Designing an antibody Fv against nuclear transport factor 2

The target is nuclear transport factor 2 from Glarea lozoyensis, possibly a single domain of it: MATHDYAELARQFTQAYYEFLNGDVYKLAGVYRDNSMLTFESDSFLGASSIVEHYNKQKVEGKVVVPATQDAQPSNDQGGVIVLVTGLIEIHTPDEVQSFKFSQVFQLLQDAQGFFVFNDVFKLVYG

The starting Fv, numbered sequentially along each chain, is: VH: QVQLVQSGGGVVQPGRSLKLSCLASGYTFDDYFMNWVKQRPGRGLEWIGRIDPDNGETHYNQDFKDRFTISRDKSKNTLYLQMNSLRPEDTAVYYCARTVSDSMSDWGQGTLVTVSS VL: DIQMTQSPSTLSASVGDRVTITCKASENIAIFLSWYQQKPGKAPKLLIYGIILLHTGVPSRFSGSGSGTDFTLTISSLQPDDFATYYCGQSFLNTVTFGQGTKVEVK

Here is the predicted structure of the unmutated complex.
């Protein structure tokens, strides 16, 4: 993979990912496999179904996950990409918007069947 | 070198059945999804479905699910397409293709099927 | 069902021209977009996968770009070998759908 390709791939991936996360969460099943793992604030979830169900349970009216920055680099010599995203979780009520900082790391791998998220680590950032 | 060699085509009457073959070589057959793709004369590409050769699991384009069955023989490195209740609109070239990285990177040479009275 | 719509259906061009072909998905397909080239009487040939990644042996004059639903194949300087029909294809959520094709022919 050329040096610039992994950065553009990561940008395209994160744009789609957060669109699904803020909308039809069950579309995220298309980016995970049975061996994918999410760690969400120290809790672990294994497999596409478990991960997507967890994200579905995290939906709250007025909540929007807003990615702000992202960086990427090769994670291996076989086309893997590690992606770091930082941003805000905004909770909109009629009176105000509350926001919380987050970070999220994806490890994208390529196998014989295609690209997928192998590891997903989500954490709120305090301070 | 990856090769997909197709066979089994021909001219058949409407309502009859035909089974196409695709012989794979040059890679580990069990490790990659295999696809069938239809192309009517002068028309575009139409995905029929695919199979995971390791466990036999399939996914189909709903337009074909009732009449077409994808199978494989792991010991012969061969992919099959069983076509039943053939209609004139099934006249086409049929390709087998191997999926690598979400895309069909290797294609067979195509097999012509003609459904005619 | 995800539909893929290509533009234009036919494109007349000369050797040396910059050629752009677009493909639109009816819904977000993430990064699962590929481009294929087909010449008459021959099987399709993979050009690009993952929106932007060149398949082995594909000349660097081919490039892909786009996001989620809107994708572009570009040939920076058309060569005689590039007169062909081009297809986009998506492979999201265990289904595959092709665009209807774009024929690039001699002006």
């Amino acid at each position: 993979m050329a040096t610039h390709d992994y950065a553009e791939l990561a940008r395209q991936f994160t744009q789609a990912y957060y669109e699904f996360l803020n909308g039809d969460v069950y579309k995220l099943a298309g980016v995970y496999r049975d061996n994918s793992m999410l760690t969400f604030e120290s809790d672990s979830f294994l497999g596409a179904s478990s991960i997507v169900e967890h994200y579905n349970k995290q939906k709250v009216e007025g909540k929007v996950v807003v990615p702000a920055t992202q960086d990427a680099q090769p994670s291996n010599d076989q086309g893997g990409v590690i992606v770091l995203v930082t941003g805000l979780i905004e909770i909109h009520t009629p009176d105000e918007v509350q926001s919380f900082k987050f970070s999220q790391v994806f490890q994208l791998l390529q196998d014989a069947q295609g690209f997928f998220v192998f590891n997903d680590v989500f954490k709120l950032v305090y301070g | 070198q990856v090769q997909l060699v197709q066979s089994g085509g021909g001219v058949v009457q409407p309502g009859r059945s035909l089974k196409l073959s695709c012989l794979a070589s040059g890679y580990t057959f069990d490790d990659y999804f295999m696809n069938w793709v239809k192309q009517r004369p002068g028309r575009g590409l139409e995905w029929i479905g695919r199979i995971d050769p390791d466990n036999g699991e399939t996914h189909y384009n709903q337009d074909f699910k009732d009449r077409f069955t994808i199978s494989r023989d792991k010991s012969k490195n061969t992919l099959y397409l069983q076509m039943n209740s053939l209609r004139p609109e099934d006249t086409a070239v049929y390709y087998c293709a191997r999926t690598v990285s979400d895309s069909m990177s290797d294609w067979g040479q195509g097999t012509l099927v003609t459904v005619s009275s | 069902d995800i539909q893929m719509t290509q533009s234009p259906s036919t494109l007349s061009a000369s050797v040396g021209d910059r050629v752009t072909i677009t493909c639109k998905a009816s819904e977000n397909i993430a990064i699962f977009l590929s481009w294929y080239q087909q010449k008459p009487g021959k099987a399709p040939k993979l050009l690009i996968y993952g929106i932007i990644l060149l398949h082995t042996g594909v000349p660097s004059r081919f490039s892909g770009s786009g996001s989620g639903t809107d994708f572009t194949l570009t040939i920076s300087s058309l060569q005689p070998d590039d007169f062909a029909t081009y297809y986009c294809g998506q492979s999201f959520l265990n289904t595959v759908t092709f665009g209807q094709g774009t024929k690039v022919e001699v002006k």

Every structure here is computed, and every gain, loss or tie is a prediction rather than a measurement.

1. What does H:Asp102Gln do in CDR-H3? (H: and L: mark the binder's heavy and light chains, and unprefixed residues are the target's.) Predicted affinity decreases sharply. In the starting design, H:Asp102 lies against Gly114 in a target loop and hydrogen bonds to the backbone of Phe115 on the adjoining strand. With glutamine, the complex can no longer be modelled with confidence. A longer, uncharged side chain may be unable to keep that bond. The starting design remains the incumbent, the best design so far.

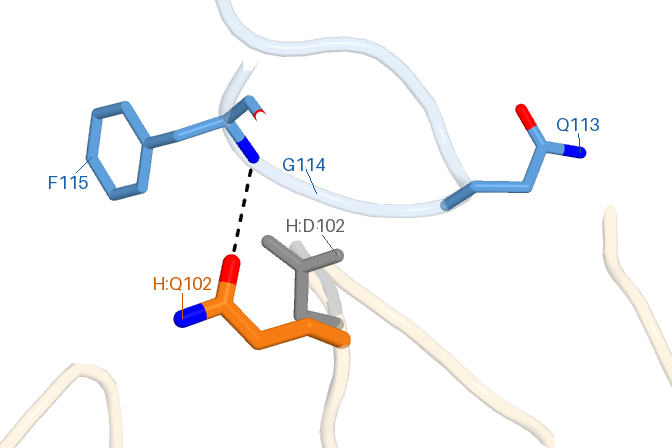
H:Asp102Gln beside the target's Gln113, Gly114 and Phe115, with the old side chain gray, the new one orange and target residues blue. Dashes in these pictures mark polar contacts in a single prediction; the text goes by what most predictions agree on, which may be fewer bonds.

2. How does the neighboring change H:Ser101Gly fare? It underperforms in silico by a wide margin and is dropped. The serine hydrogen bonds to Gln110, whereas glycine makes backbone-to-backbone hydrogen bonds with Ala112 and Gly114. Elsewhere, L:Ile52 loses its packing against Asp5. In this setting, the new backbone bonds apparently do not make up for what is lost.

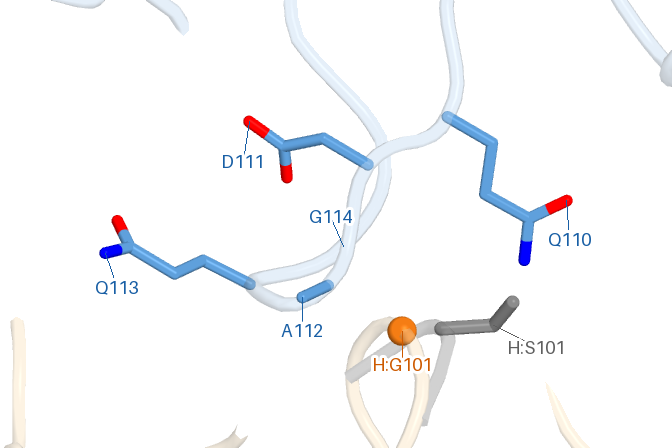
H:Ser101Gly with the target segment from Gln110 to Gly114.

3. What happens with H:Asp102Ser? This change is predicted to impair binding severely, and no reliable binding pose emerges. Serine is small and polar, but it lacks aspartate's charge and may not reach the Phe115 backbone. With both glutamine and serine falling short, the starting design seems to depend on the bond that aspartate makes. The incumbent stands.

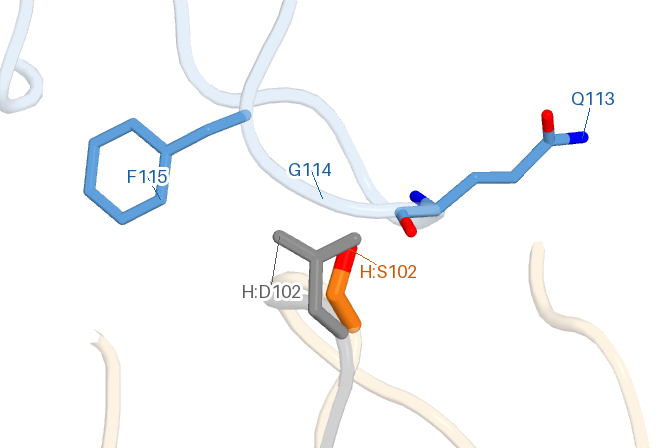
H:Asp102Ser laid onto the earlier design's pose, near the target's Gln113, Gly114 and Phe115.

4. In CDR-L2, what is the effect of L:Ile52Asn? Predicted affinity decreases steeply, so isoleucine stays. L:Ile52 packs against Asp5 and Glu8 on a target helix, and the asparagine variant has no dependable placement on the target. Acidic neighbors might seem to invite a polar partner, but their side chains also contain carbon atoms to pack against. The likely cost is the loss of nonpolar surface.

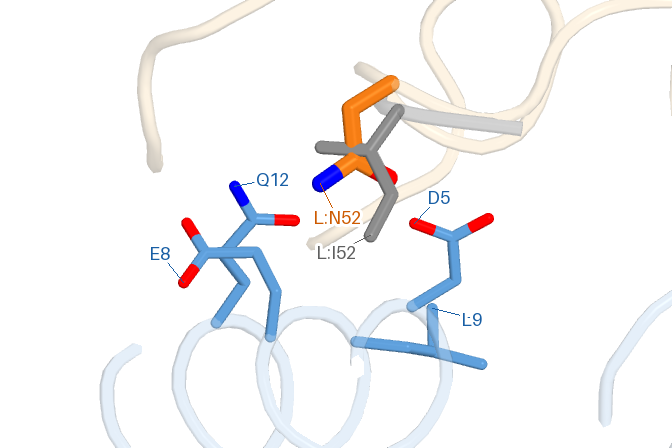
L:Ile52Asn facing the target's Asp5, Glu8, Leu9 and Gln12.

5. How does H:Tyr32Thr, in CDR-H1, compare with the incumbent? It underperforms in silico and is set aside. The tyrosine rests on Ala112 in the target loop, while threonine only grazes it. The shorter side chain probably cannot cover the alanine as an aromatic ring does.

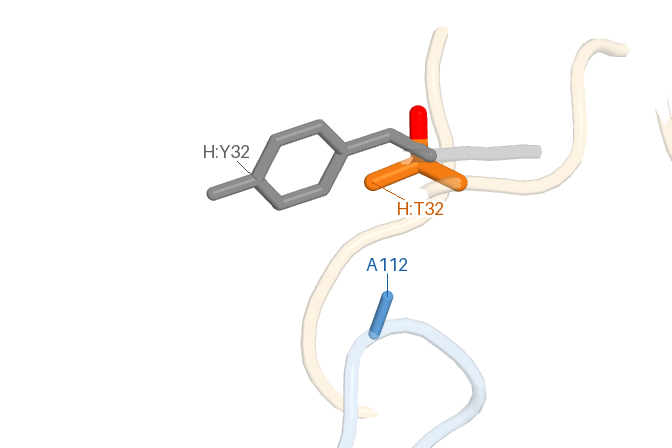
H:Tyr32Thr next to the target's Ala112.

6. What comes of L:Phe32Tyr + L:Ile52Met? The pair is predicted to improve binding and becomes the incumbent. In CDR-L1, L:Phe32 packs against Phe115, and tyrosine, with its added hydroxyl, instead hydrogen bonds to that residue's backbone. At L:52, the flexible methionine shifts the packing from Asp5 and Glu8 to Glu8 and the hydrophobic Leu9. CDR-H3 also adjusts: H:Ser101 gains a backbone bond with Gly114, and H:Asp102 gives up its bond to Phe115. The light chain thus appears to take over the job of holding the Phe115 backbone. Either change could account for the gain, since neither is tested alone.

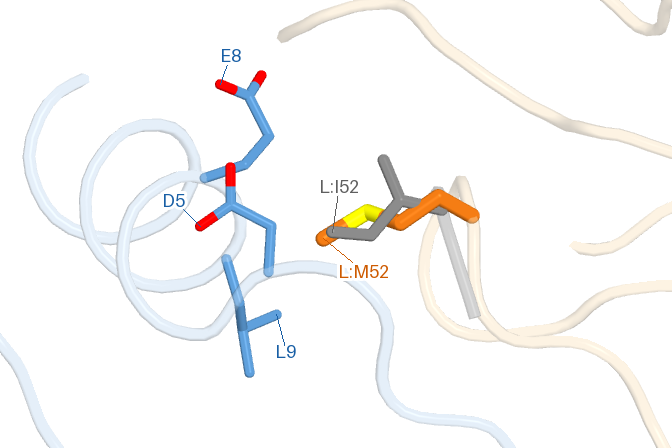
L:Ile52Met with the target's Asp5, Glu8 and Leu9.

7. On this new background, what does H:Ser101Gly do? Predicted affinity decreases, and the change is not kept. The serine now hydrogen bonds to Gln110 and makes backbone bonds with Gln113 and Gly114. Glycine retains only the Gly114 bond, and H:Asp102 stops packing against Gly114. Removing the serine while the aspartate remains seems to loosen the hold on the target loop.

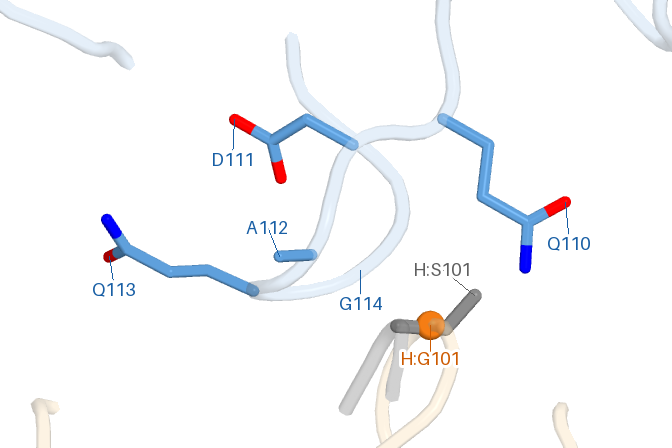
H:Ser101Gly alongside the target's Gln110, Asp111, Ala112, Gln113 and Gly114.

8. What follows from H:Phe33Leu in CDR-H1? Predicted affinity is essentially unchanged. Leucine packs against Gln113 as phenylalanine does, which suggests that this contact needs some nonpolar bulk but no aromatic ring. The incumbent keeps its phenylalanine.

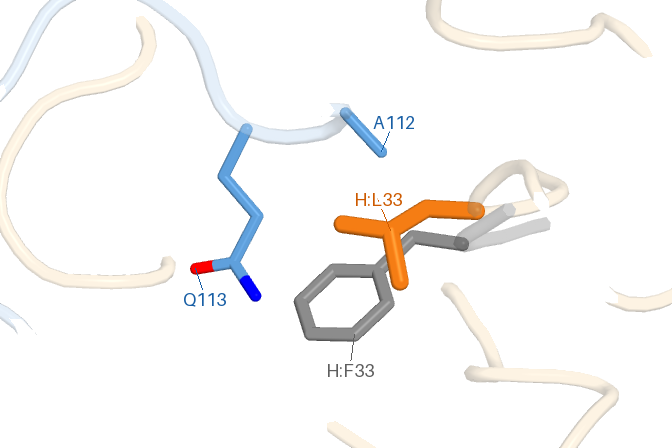
H:Phe33Leu near the target's Ala112 and Gln113.

9. How does H:Ser101Gly + H:Asp102Gly perform? It outperforms the incumbent in silico, and both glycines are carried forward. H:101 loses its hydrogen bonds to Gln110, Gln113 and Gly114 and only brushes the segment from Asp111 to Gly114. H:102 trades its packing on Gly114 for a backbone-to-backbone bond with Ala112. Adjacent glycines may let CDR-H3 bend into a shape that meets the target's main chain more comfortably. Because H:Ser101Gly alone underperforms on the same background, the gain requires H:Asp102Gly, either by itself or as part of the pair. The aspartate may be dispensable now that L:Tyr32 holds the Phe115 backbone.

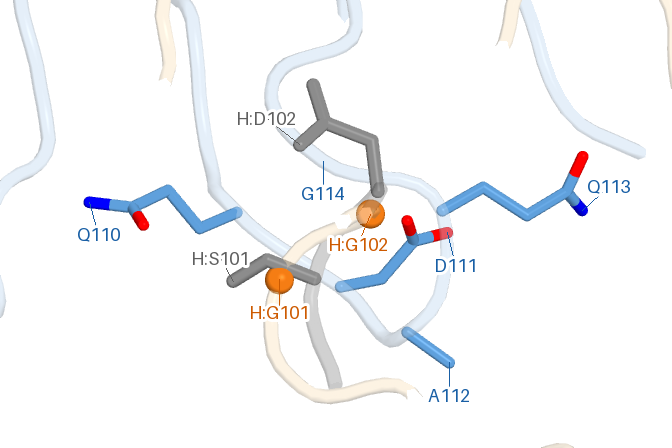
H:Ser101Gly + H:Asp102Gly with target residues Gln110 through Gly114.

10. One position earlier in CDR-H3, what does H:Val100Asp do? Predicted affinity increases, making this variant the incumbent. Valine and aspartate both make only glancing contact with Ala112, so the contacts do not explain the gain. One possibility is that a short polar side chain favors a useful shape for the glycine-rich loop.

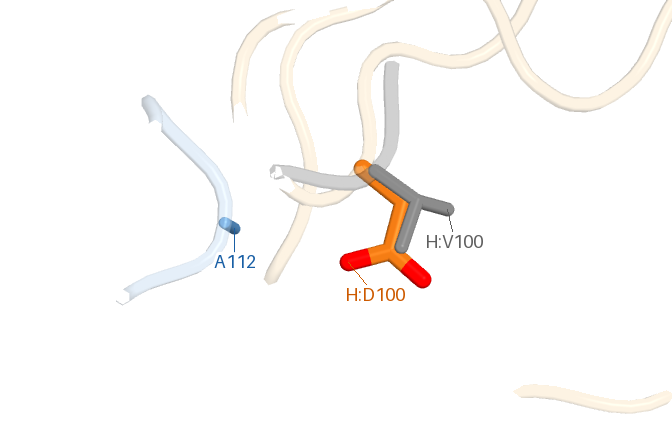
H:Val100Asp beside the target's Ala112.

11. What about H:Asp100Glu, which keeps the charge and adds a methylene group? It is predicted to impair binding, so aspartate is retained. Glutamate skims Ala112 just as aspartate does, but the neighbors suffer. H:Tyr32 no longer packs on Ala112, and H:Gly101 loses the backbone bond it makes with that residue in the incumbent. Negative charge alone is evidently not enough, and the extra length may disturb how CDR-H3 sits.

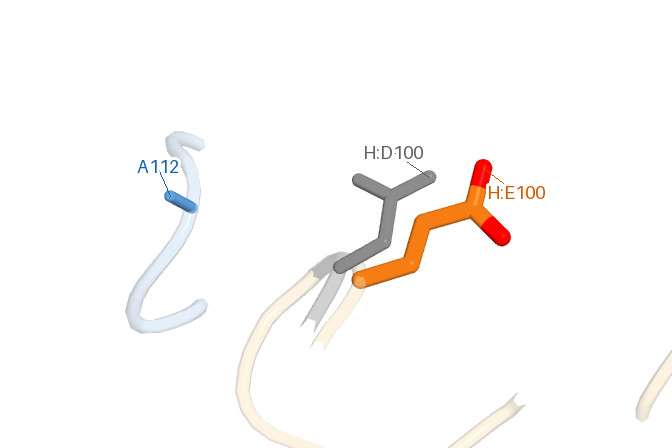
H:Asp100Glu and the target's Ala112.

12. What is the result of H:Asp100Phe + H:Gly101Phe? The variant falls far behind in silico and is discarded. H:Phe100 finds no stable contact with the target, and H:Phe101 packs against Gln110 in place of the glycine's backbone bond with Ala112. H:Phe33 gains packing on Ala112 and L:Tyr32 on Phe115, while H:Tyr32 loses its contact with Ala112. The added packing does not compensate, perhaps because bulky rings prevent the main chains from approaching closely. The loss cannot be assigned to either change alone.

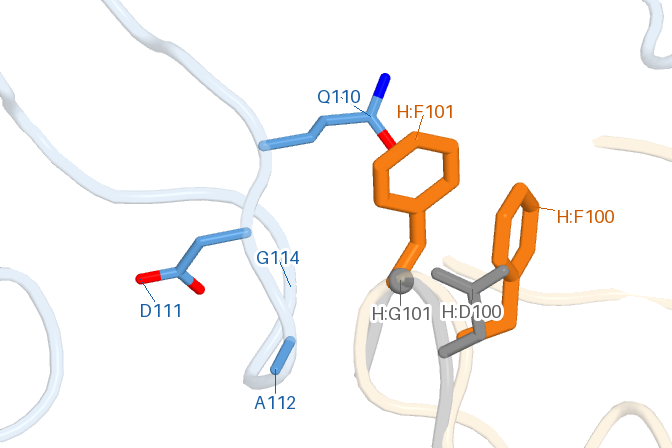
H:Asp100Phe + H:Gly101Phe with the target's Gln110, Asp111, Ala112 and Gly114.

13. With CDR-H3 remodelled, how does H:Phe33Leu fare? It roughly ties with the incumbent in silico and is not adopted. Leucine again preserves the packing against Gln113. H:Gly101 gains a backbone bond with Asp111 while H:Tyr32 loses its packing on Ala112, and these shifts may offset each other. Position H:33 tolerates leucine on both backgrounds.

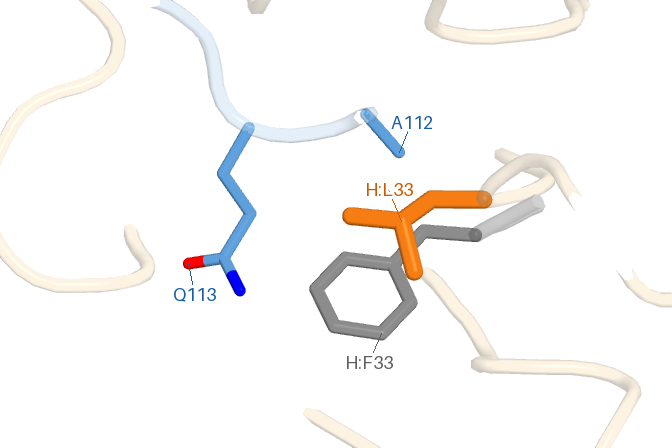
H:Phe33Leu with the target's Ala112 and Gln113.

14. In CDR-L1, what does L:Asn28Phe + L:Tyr32Phe do? Predicted affinity decreases greatly, and the incumbent stays. L:Asn28 hydrogen bonds to Glu19 and packs against Glu19 and Phe20 on a target helix, while L:Tyr32 bonds to the Phe115 backbone. Phenylalanine's side chain can make neither hydrogen bond, and the variant yields no trustworthy pose. Since the starting design accommodates L:Phe32, suspicion falls on the change at L:28. However, that design also has H:Asp102 to hold Phe115, so both changes may contribute.

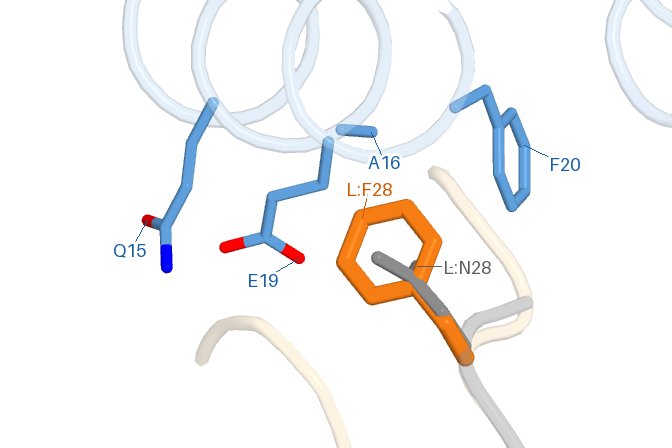
L:Asn28Phe near the target's Gln15, Ala16, Glu19 and Phe20.

15. How does L:Ile31Glu + L:Tyr49Met turn out? It is predicted to impair binding heavily and is not carried forward. L:Ile31, in CDR-L1, nestles among Leu9, Gln12, Phe13 and Phe115, a largely hydrophobic patch where helix meets strand. The framework residue L:Tyr49 touches Met1, Gln110 and Phe115 only lightly. The variant cannot be positioned on the target with confidence. Putting a charge into the nonpolar patch is the likelier cause, although the changes are not tested separately.

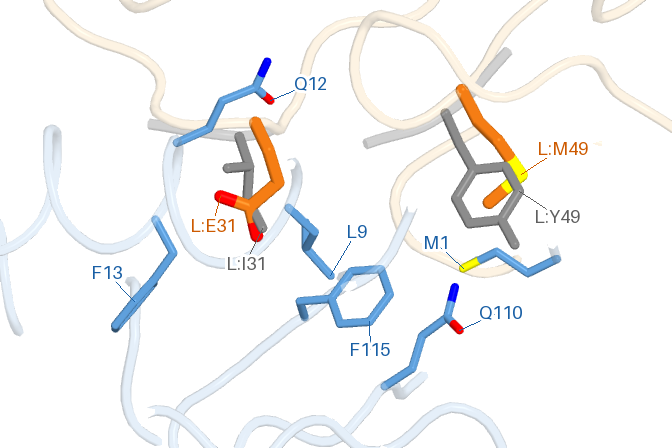
L:Ile31Glu + L:Tyr49Met with the target's Met1, Leu9, Gln12, Phe13, Gln110 and Phe115.

The best design overall is variant 10, which carries H:Val100Asp + H:Ser101Gly + H:Asp102Gly + L:Phe32Tyr + L:Ile52Met. It far outperforms the starting design in silico, and its interface is predicted with confidence. Its sequence is: VH: QVQLVQSGGGVVQPGRSLKLSCLASGYTFDDYFMNWVKQRPGRGLEWIGRIDPDNGETHYNQDFKDRFTISRDKSKNTLYLQMNSLRPEDTAVYYCARTDGGSMSDWGQGTLVTVSS VL: DIQMTQSPSTLSASVGDRVTITCKASENIAIYLSWYQQKPGKAPKLLIYGIMLLHTGVPSRFSGSGSGTDFTLTISSLQPDDFATYYCGQSFLNTVTFGQGTKVEVK

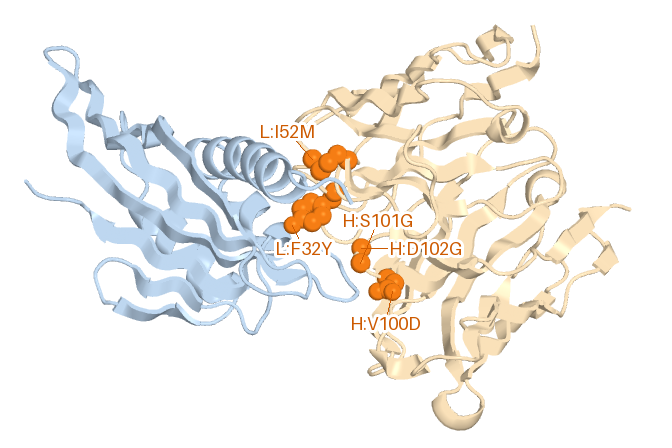
The whole final complex, with the target pale blue, the binder pale orange and side chains that differ from the start shown as orange spheres.

Against this target, the predictions favor a light chain that covers the helices and Phe115 with nonpolar side chains, backed by well-placed hydrogen bonds. L:Ile31 fills the patch around Leu9, Phe13 and Phe115, and L:Met52 lies against Glu8 and Leu9. L:Tyr32 bonds to the Phe115 backbone, and L:Asn28 to Glu19. Other contacts are present in the model but never varied, including the L:Glu27 salt bridge to Lys27, L:Phe92 against Phe20, Lys27 and Gly30, and L:Leu53 against Met1, Asp5 and Phe115.

On the heavy chain, the predictions favor a compact CDR-H3 that meets Ala112 backbone to backbone, with aspartate at H:100 and glycines together at H:101 and H:102. Tyrosine is preferred to threonine at H:32, while phenylalanine and leucine serve about equally at H:33. The predictions argue against longer or bulkier residues at H:100 and H:101, glycine at H:101 beside H:Asp102, asparagine at L:52 and, less certainly, a charge at L:31 or an aromatic ring at L:28. They also suggest never leaving the Phe115 backbone without a hydrogen-bond partner, whichever chain supplies it.